# Side-chain changes in a nanobody against Helicobacter uridine diphosphate glucose pyrophosphatase

The starting design was a 118-residue nanobody, modeled against loops, strands and a helix of its target, Helicobacter uridine diphosphate glucose pyrophosphatase.

Target sequence: MPKIAYNNIQVIDCPNSLYFKPKRILYEEEGVAKSWDMVRVHDSVAILLYHVEKQSFVLVKQFRPPVFVSACLYGGQTHDGYTYELCAGIVDKTHKSVEEIACEEVLEECGYEVTPSMLEKIGVFYSTTGISGSKQTMFFVSITQEHYRHKGGGVGIENIELIYLPLAEAEGFIQDEQKCKSIGLGYALTWFQNHGKDRHA

Starting design: QLQLVESGGGLVQAGGSLRLSCTASGSTTPMGWFRQGPGKEREFVASIGTSDGSTEYADSVKGRFTISRDNAKNTLYLQMNSLKSEDTAVYYCAALTPSRYLESYVHWGKGTRVTVSS

In silico complex, binder last:
Amino acid sequence: MPKIAYNNIQVIDCPNSLYFKPKRILYEEEGVAKSWDMVRVHDSVAILLYHVEKQSFVLVKQFRPPVFVSACLYGGQTHDGYTYELCAGIVDKTHKSVEEIACEEVLEECGYEVTPSMLEKIGVFYSTTGISGSKQTMFFVSITQEHYRHKGGGVGIENIELIYLPLAEAEGFIQDEQKCKSIGLGYALTWFQNHGKDRHA
Amino acid sequence: QLQLVESGGGLVQAGGSLRLSCTASGSTTPMGWFRQGPGKEREFVASIGTSDGSTEYADSVKGRFTISRDNAKNTLYLQMNSLKSEDTAVYYCAALTPSRYLESYVHWGKGTRVTVSS
Repeated sequence: MPKIAYNNIQVIDCPNSLYFKPKRILYEEEGVAKSWDMVRVHDSVAILLYHVEKQSFVLVKQFRPPVFVSACLYGGQTHDGYTYELCAGIVDKTHKSVEEIACEEVLEECGYEVTPSMLEKIGVFYSTTGISGSKQTMFFVSITQEHYRHKGGGVGIENIELIYLPLAEAEGFIQDEQKCKSIGLGYALTWFQNHGKDRHA
Repeated sequence: QLQLVESGGGLVQAGGSLRLSCTASGSTTPMGWFRQGPGKEREFVASIGTSDGSTEYADSVKGRFTISRDNAKNTLYLQMNSLKSEDTAVYYCAALTPSRYLESYVHWGKGTRVTVSS
């Protein structure tokens, strides 16, 4: 499959985005009129998967154009633009629970079929509090090969690569600044070291 | 995988009407129409939200064009009335891919040509 054509990347103005709709909030605080600009995005779920038989976490690696642009084009750094993240998805269906949505994302992205009863809630966190105010519900799930259904990534998301991170390497991975990790991944791995390891490893 | 197939383009006289269609093969998402005229950048025409059905139009087409969606058929429409020569362009169907958290990439159709003769 094709790698990123870095020489062809362009940054252009985007006056009308299909995805991002900028908003201005007008409010009053202690008698002072204030405004704050935001971008509305969906709430989300994120799932830390631990494969008991492989003694490994299942992570997602993908190209994130904003990471490349910010680090390399604006920041002057050398970076390939790839990140390591949790399996994650948006909460966009009003008739499904966040647990049901999480199970769907695990199947679609990682190829493992799990049920809501298998999920353990790590917590609820707010991301990008100065920009979107969106909420992420974070789960943990232990899996085995019995739950396997397909290789994940799917044909339509081939640019998502699954990474099996051995538990024994997790502490070093957390500390390795050459690996671009989402905050959620960093927290989830640390949570597992402190709360999940003895129950699931 | 999401596939977008446009139809309905053609040659029409100024003041006439055309209806464009775009059939999506996957789950519905926010969708829209964009166009690219000769020697111009691709520009926004209209969009429709998935869940609330909210619509948005470029000022240049407001009052003349109507976006709509048939969720049962997974088909997006653009009714174009009172066409002007300035509306001559390749019209592209666009959809936000339902996927991972904070992904904003857009699938584009191949486009359908609309030519408005004066």

Numbering is sequential along each chain and follows no antibody scheme. Binder Arg100 and Tyr101 lay near target Arg64, Glu85 and Ala88. Binder Phe44, Val106, Leu96 and Glu56 met an N-terminal target loop at Asn16, Leu18, Tyr19 and Lys21, respectively.

All structures and effects on binding were computed, and none was tested experimentally. Each trial modified the current lead, the best design up to that point, and its changes were carried forward only where stated.

## 1. Arg100Trp

Binder Arg100 formed salt bridges with target Glu85 and Glu109 and hydrogen bonds with target Gln62 and the Leu86 backbone. The Arg100Trp variant, built from the starting design, was predicted to be much the weaker binder. It could not be placed reliably on the target. A neutral indole probably could not replace a cation shared between carboxylates.

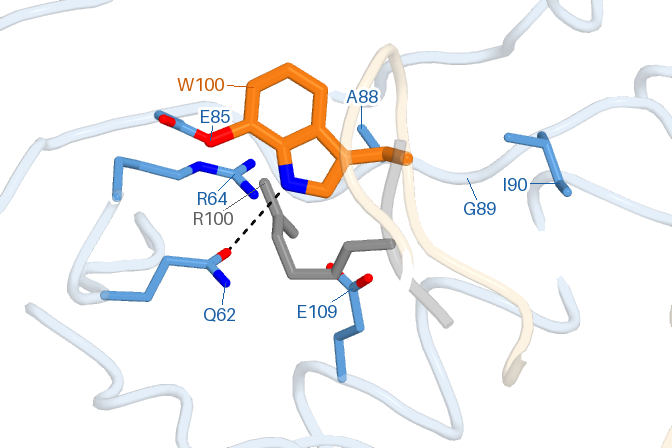
Arg100Trp, with the old side chain in gray, the new one in orange and target residues, including Gln62, Glu85 and Glu109, in blue. Here and below, any dashes link polar atoms that lie close in one sampled model; only those that persist from model to model count as bonds in the text.

## 2. Arg100Asn

Arg100Asn put a short amide in place of the arginine that reached target Gln62, Glu85 and Glu109. For this variant, the predicted strength of binding shrank sharply, and no dependable bound arrangement emerged. Asparagine can donate hydrogen bonds, so polarity without arginine's length and charge appeared insufficient.

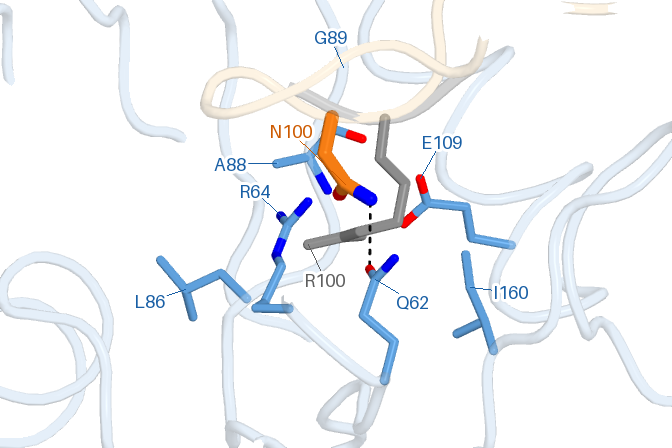
Arg100Asn near target Gln62, Leu86 and Glu109.

## 3. Tyr101Gln

Binder Tyr101 rested against target Ser44 and Ala88 and hydrogen-bonded to target Ser127, while its backbone bonded to target Arg64. Put simply, Tyr101Gln was expected to make the binder stick less tightly. The new contacts were uncertain, but flexible glutamine may have filled the space less well than a flat ring.

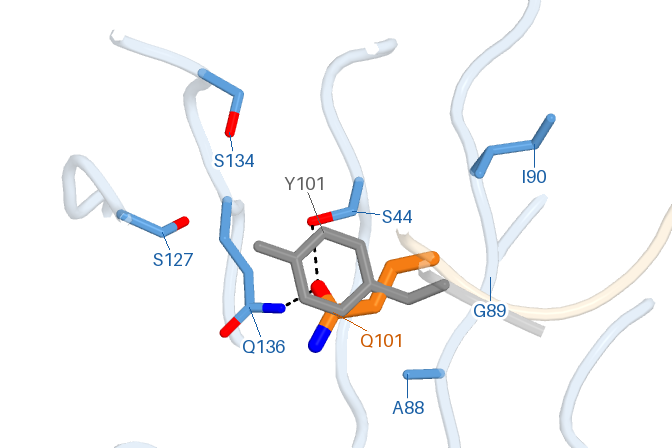
Tyr101Gln with target Ser44, Ala88 and Ser127.

## 4. Arg100Tyr

Arg100Tyr exchanged the partner of target Glu85 and Glu109 for a phenol. As a variant of the current lead, it was a far weaker binder in the prediction, with no well-defined position. A hydroxyl on a rigid ring seemed a poor substitute for arginine's charged group.

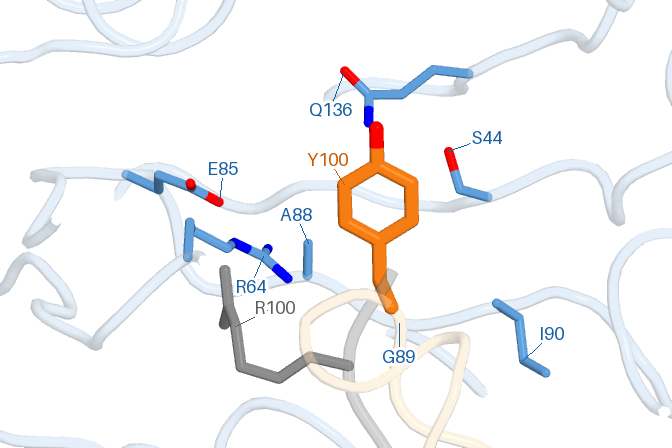
Arg100Tyr among target Ser44, Arg64 and Glu85.

## 5. Ala94Tyr, Arg100Met and Tyr101Gln

Binder Ala94 grazed target Leu18, Arg100 paired with the target glutamates, and Tyr101 lay against target Ser44 and Ala88. The variant carrying Ala94Tyr, Arg100Met and Tyr101Gln was computed to engage the target less strongly than the current lead did. Its placement was unresolved. Losing the charge and the ring plausibly contributed, although the three effects could not be separated.

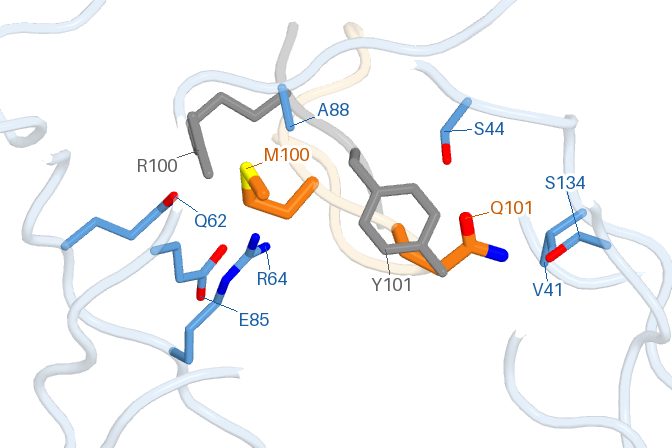
Arg100Met and Tyr101Gln laid onto the earlier design's pose, near target Ser44, Gln62 and Glu85.

## 6. Leu96Glu, Thr97Glu and Ser99Lys

Binder Leu96 leaned on target Tyr19, Thr97 had no lasting contact, and Ser99 brushed target Gly89 and Ile90. When introduced together, Leu96Glu, Thr97Glu and Ser99Lys severely impaired predicted binding. No trustworthy complex resulted. Charged groups are costly to strip of water, which may have mattered beside these largely nonpolar partners.

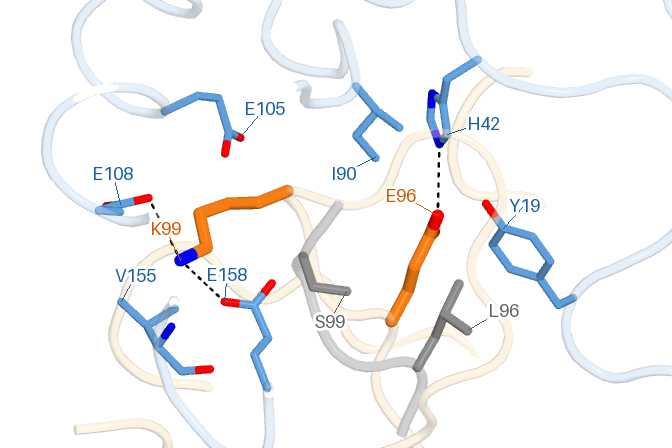
Ser99Lys and Leu96Glu with target Tyr19, Ile90 and Glu158.

## 7. Pro30Gly

Binder Pro30 made only glancing contact with target Leu18. The Pro30Gly variant, built from the starting design, was predicted to be the stronger binder and became the current lead. Gly30 touched Leu18 just as lightly, so the contacts did not explain the gain. Removing proline's backbone restraint may have let the binder loop settle more favorably.

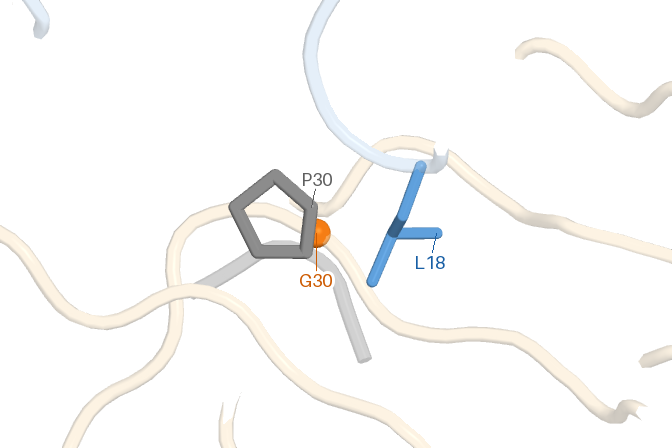
Pro30Gly beside target Leu18.

## 8. Ser47Tyr, Ser99Tyr and Glu103Trp

Binder Ser47 skimmed target Leu18 and Lys21, and Ser99 skimmed target Ile90 and Glu158. Binder Glu103 hydrogen-bonded to target Gln62, close to target Glu158. For the variant combining Ser47Tyr, Ser99Tyr and Glu103Trp, computed binding strength fell steeply. New contacts could not be assigned, but three added aromatic side chains may have crowded the interface.

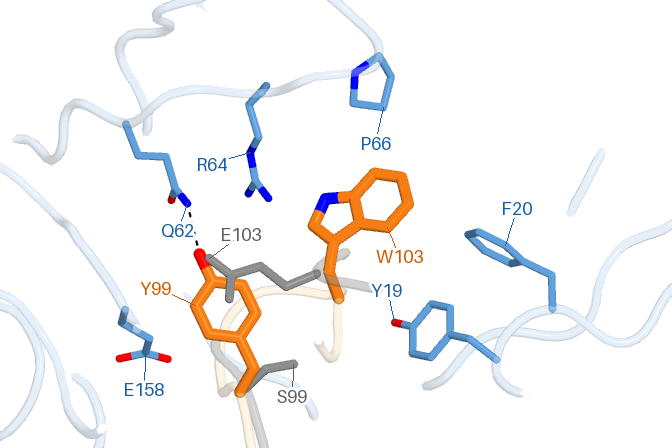
Glu103Trp and Ser99Tyr near target Gln62, Arg64 and Glu158.

## 9. Glu56Tyr

Binder Glu56 formed a salt bridge with target Lys21. In the model, Glu56Tyr made the binder stick far less tightly and left its orientation in doubt. Loss of the charge pair was a likely cause, perhaps compounded by the ring's bulk.

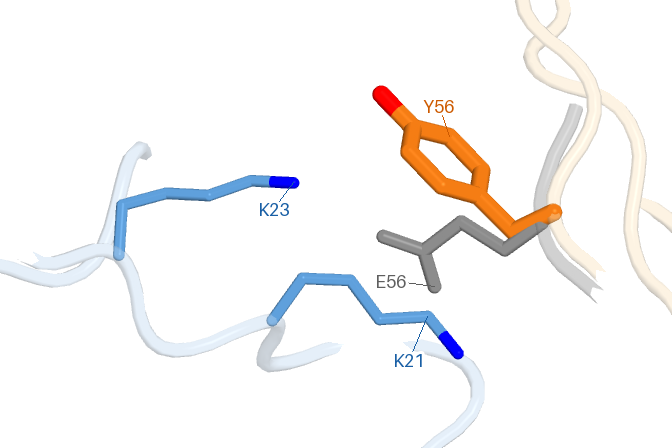
Glu56Tyr laid onto the earlier design's pose, with target Lys21 and Lys23.

## 10. Thr29Ile, Ser51Trp and Val106Leu

Binder Thr29 and Val106 only just reached target Asp92 and Leu18, respectively, and binder Ser51 had no consistent partner. With Thr29Ile, Ser51Trp and Val106Leu, the variant was a stronger predicted binder, and all three changes were kept.

Ile29 packed against target Tyr19 and His42, Trp51 covered target Tyr19, Arg40, Val41 and His42, and Leu106 rested on target Leu18. Binder Pro98, Leu102 and Glu103 gained packing against target Asp92, Val41 and Glu158, respectively, while binder Ser104 lost its packing on target Tyr19. Greater burial of nonpolar surface probably helped, although no single change could be credited.

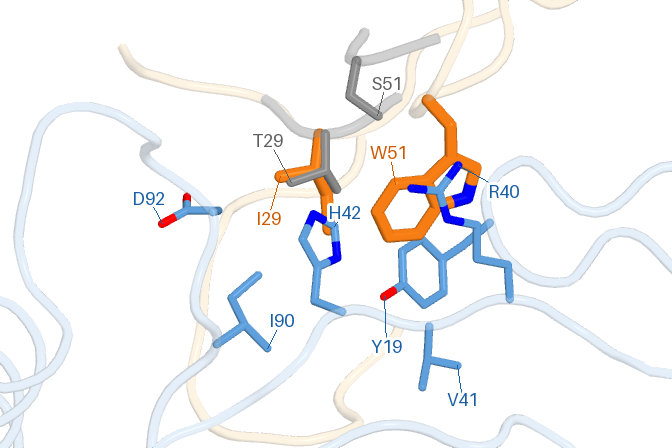
Ser51Trp and Thr29Ile, with the old binder laid onto the new pose, near target Tyr19, Arg40, Val41 and His42.

## 11. Gly32Lys

Binder Gly32 lay at the edge of contact with target Leu18. The Gly32Lys variant was predicted to engage the target much less strongly than the current lead did. No credible binding geometry was found, possibly because a long, charged side chain had little room beside the leucine.

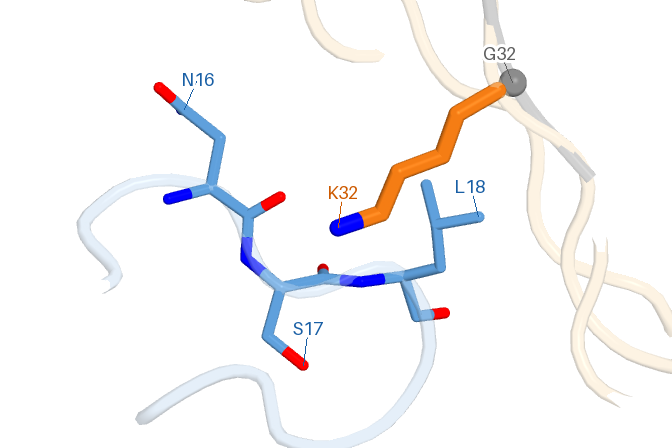
Gly32Lys laid onto the earlier design's pose, beside target Asn16, Ser17 and Leu18.

## 12. Arg100Ile

Besides its earlier contacts, binder Arg100 now packed against target Val60 and bonded through its backbone to target Glu158. When introduced into this binder, Arg100Ile impaired modeled binding. Ile100 merely grazed Glu158. Binder Tyr101 also lost its hydrogen bond to target Ser127, and binder Glu103 its packing on target Glu158. A short hydrocarbon apparently could neither reach nor satisfy the acidic site.

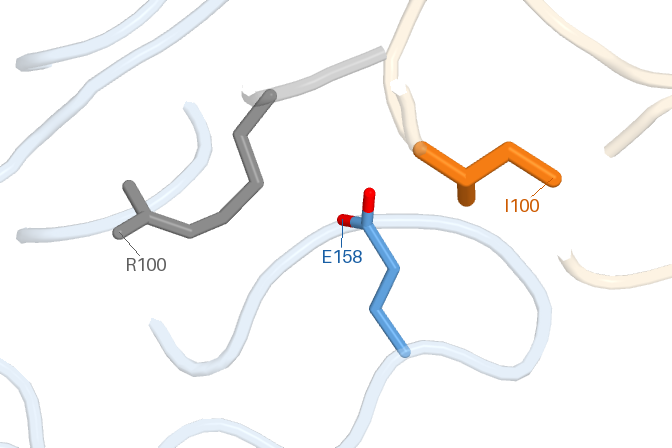
Arg100Ile, with the old binder laid onto the new pose, beside target Glu158.

## 13. Gly32Leu

Gly32Leu added a nonpolar side chain where glycine had lightly touched target Leu18. Built from the current lead, the variant was computed to be by far the weaker binder, and its placement was unreliable. Since leucine and lysine both fared badly, size or backbone preference seemed a better explanation than charge.

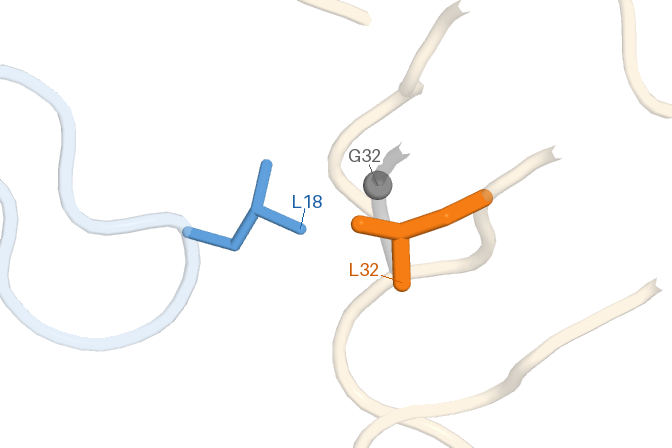
Gly32Leu next to target Leu18.

## 14. Gly32Trp, Thr50Gln and Arg100Tyr

Binder Gly32 brushed target Leu18, Thr50 brushed target Leu18, Tyr19 and His42, and Arg100 bridged the target glutamates. For the variant with Gly32Trp, Thr50Gln and Arg100Tyr, predicted binding strength shrank greatly.

The binder shifted. Trp32 packed against target Leu18, Gln50 stayed marginal, and Tyr100 lay on target Ser44, Ala88, Gly89 and Ile90, while binder Tyr101 moved onto target Val60 and Gln62. Binder Phe44, Trp51 and Leu96 lost contacts with the target's N-terminal loop. The new packing apparently did not repay those losses and the missing salt bridges.

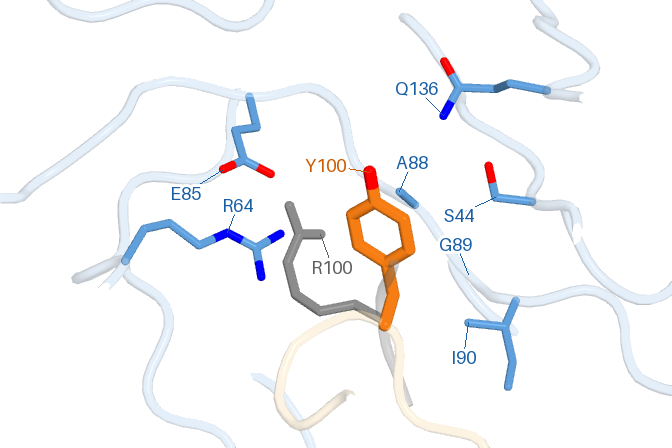
Arg100Tyr with target Ser44, Ala88, Gly89 and Ile90.

## 15. Tyr101Asp

Binder Tyr101 packed against target Ser44 and hydrogen-bonded to target Ser127 and, through its backbone, Arg64. Tyr101Asp was expected to make the binder stick less tightly. Asp101 formed a salt bridge with target Arg64 but sat near the like charge of target Glu85, and binder Leu102, Glu103 and Leu106 lost contacts. Together with Tyr101Gln, this suggested that the ring was worth more than an added polar interaction.

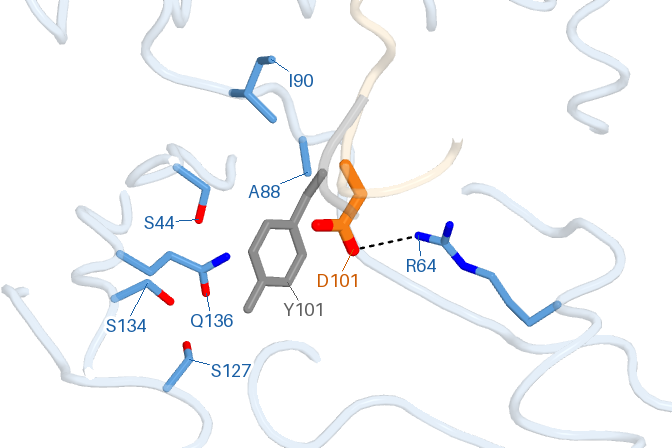
Tyr101Asp among target Ser44, Arg64 and Ser127.

## 16. Glu56Leu

Glu56Leu removed the carboxylate paired with target Lys21. As a variant of the current lead, it was a weaker predicted binder. Leu56 rested on target Asn16 instead, while binder Pro98 lost packing and binder Tyr101 and Leu102 lost hydrogen bonds. As with tyrosine, a neutral side chain seemed unable to make up for the salt bridge.

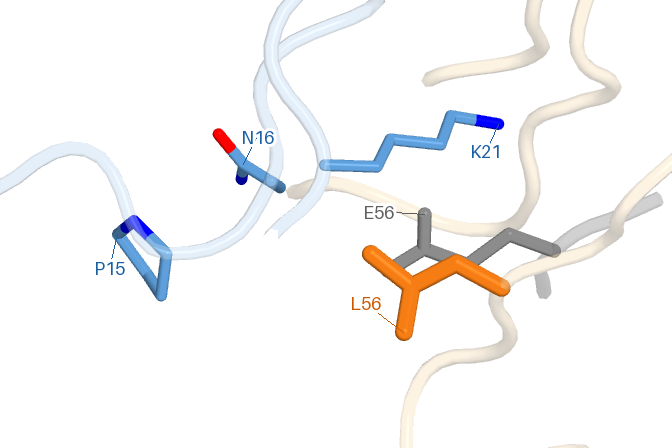
Glu56Leu near target Pro15, Asn16 and Lys21.

## 17. Ile29Arg, Ser99Asp and Tyr105His

Binder Ile29 lay against target Tyr19 and His42, Ser99 shared a backbone-to-backbone hydrogen bond with target Ile90, and Tyr105 covered target Ile157 and Glu158. The variant carrying Ile29Arg, Ser99Asp and Tyr105His was modeled as engaging the target less strongly than the current lead did.

Arg29 made only faint contacts, Asp99 approached the like charge of target Glu158, and His105 retained only target Ile157. Binder Pro98 and Arg100 also lost contacts. Reduced packing and charge repulsion could both have contributed.

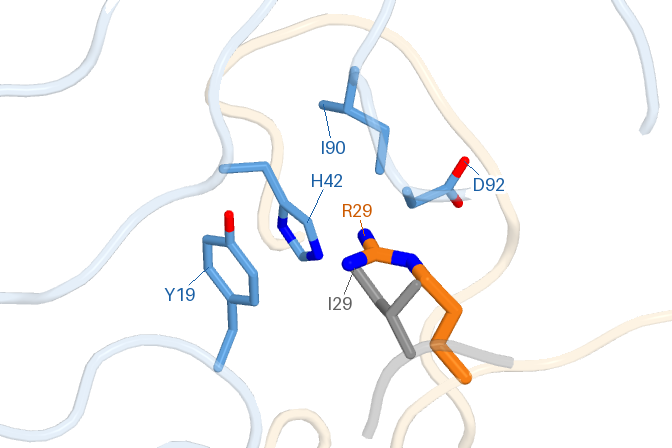
Ile29Arg with target Tyr19, His42, Ile90 and Asp92.

## 18. Glu103Gly

Binder Glu103 hydrogen-bonded to target Gln62 and packed against target Glu158, another acidic residue. When introduced into this binder, Glu103Gly greatly improved predicted binding and was kept.

Gly103 had no persistent target contact, but binder Ser99 gained hydrogen bonds to target Gln62 and Arg64. Binder Pro98 and Leu106 lost their packing on target Asp92 and Leu18, respectively. Removing the carboxylate probably relieved repulsion and may have allowed Ser99 to take over the bond to Gln62.

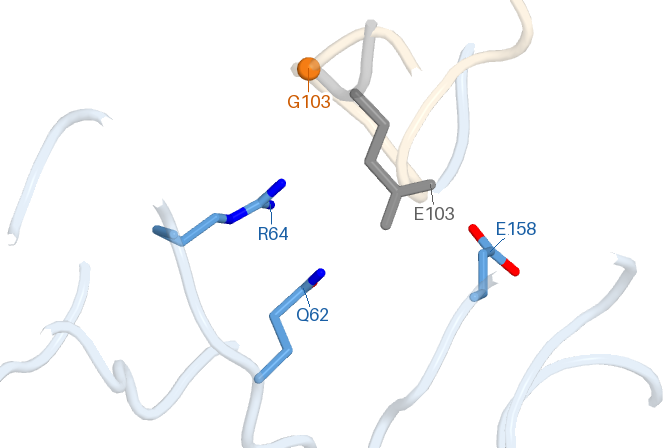
Glu103Gly beside target Gln62, Arg64 and Glu158.

## The final design and the target's preferences

The best design overall came from trial 18 and carried Thr29Ile, Pro30Gly, Ser51Trp, Glu103Gly and Val106Leu. It was predicted to bind far better than the starting design, with a confidently modeled interface.

Final design: QLQLVESGGGLVQAGGSLRLSCTASGSTIGMGWFRQGPGKEREFVASIGTWDGSTEYADSVKGRFTISRDNAKNTLYLQMNSLKSEDTAVYYCAALTPSRYLGSYLHWGKGTRVTVSS

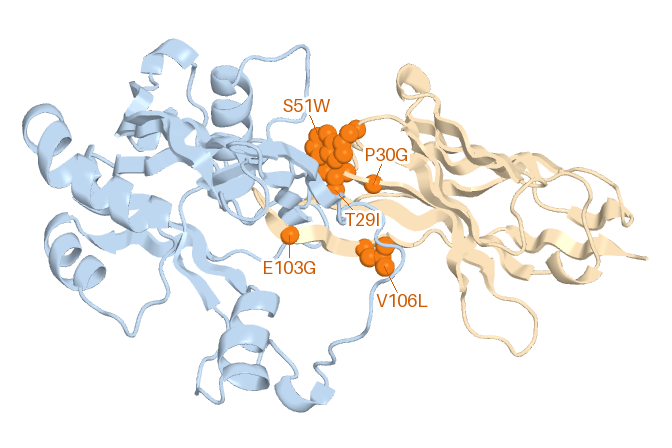
The whole final complex, with the target in pale blue, the binder in pale orange and side chains that differ from the start as orange spheres.

The predictions favored a binder with arginine at position 100, reaching target Glu85 and Glu109, and glutamate at 56, facing target Lys21. Every variant that replaced either fared worse. They also favored tyrosine at 101, against target Ser44 and Ala88, over smaller polar residues.

Around target Leu18, Tyr19 and His42, the preferred surface was largely nonpolar. It included binder Leu96, Ile29 and Trp51, although the last two were introduced only as a group with Leu106. Glycine was favored at binder positions 30, 32 and 103, and serine at 99 supplied hydrogen bonds to target Gln62 and Arg64.

The predictions argued against trading the salt bridges for packing, adding bulk at binder position 32, or placing acidic side chains close to target Glu85 or Glu158.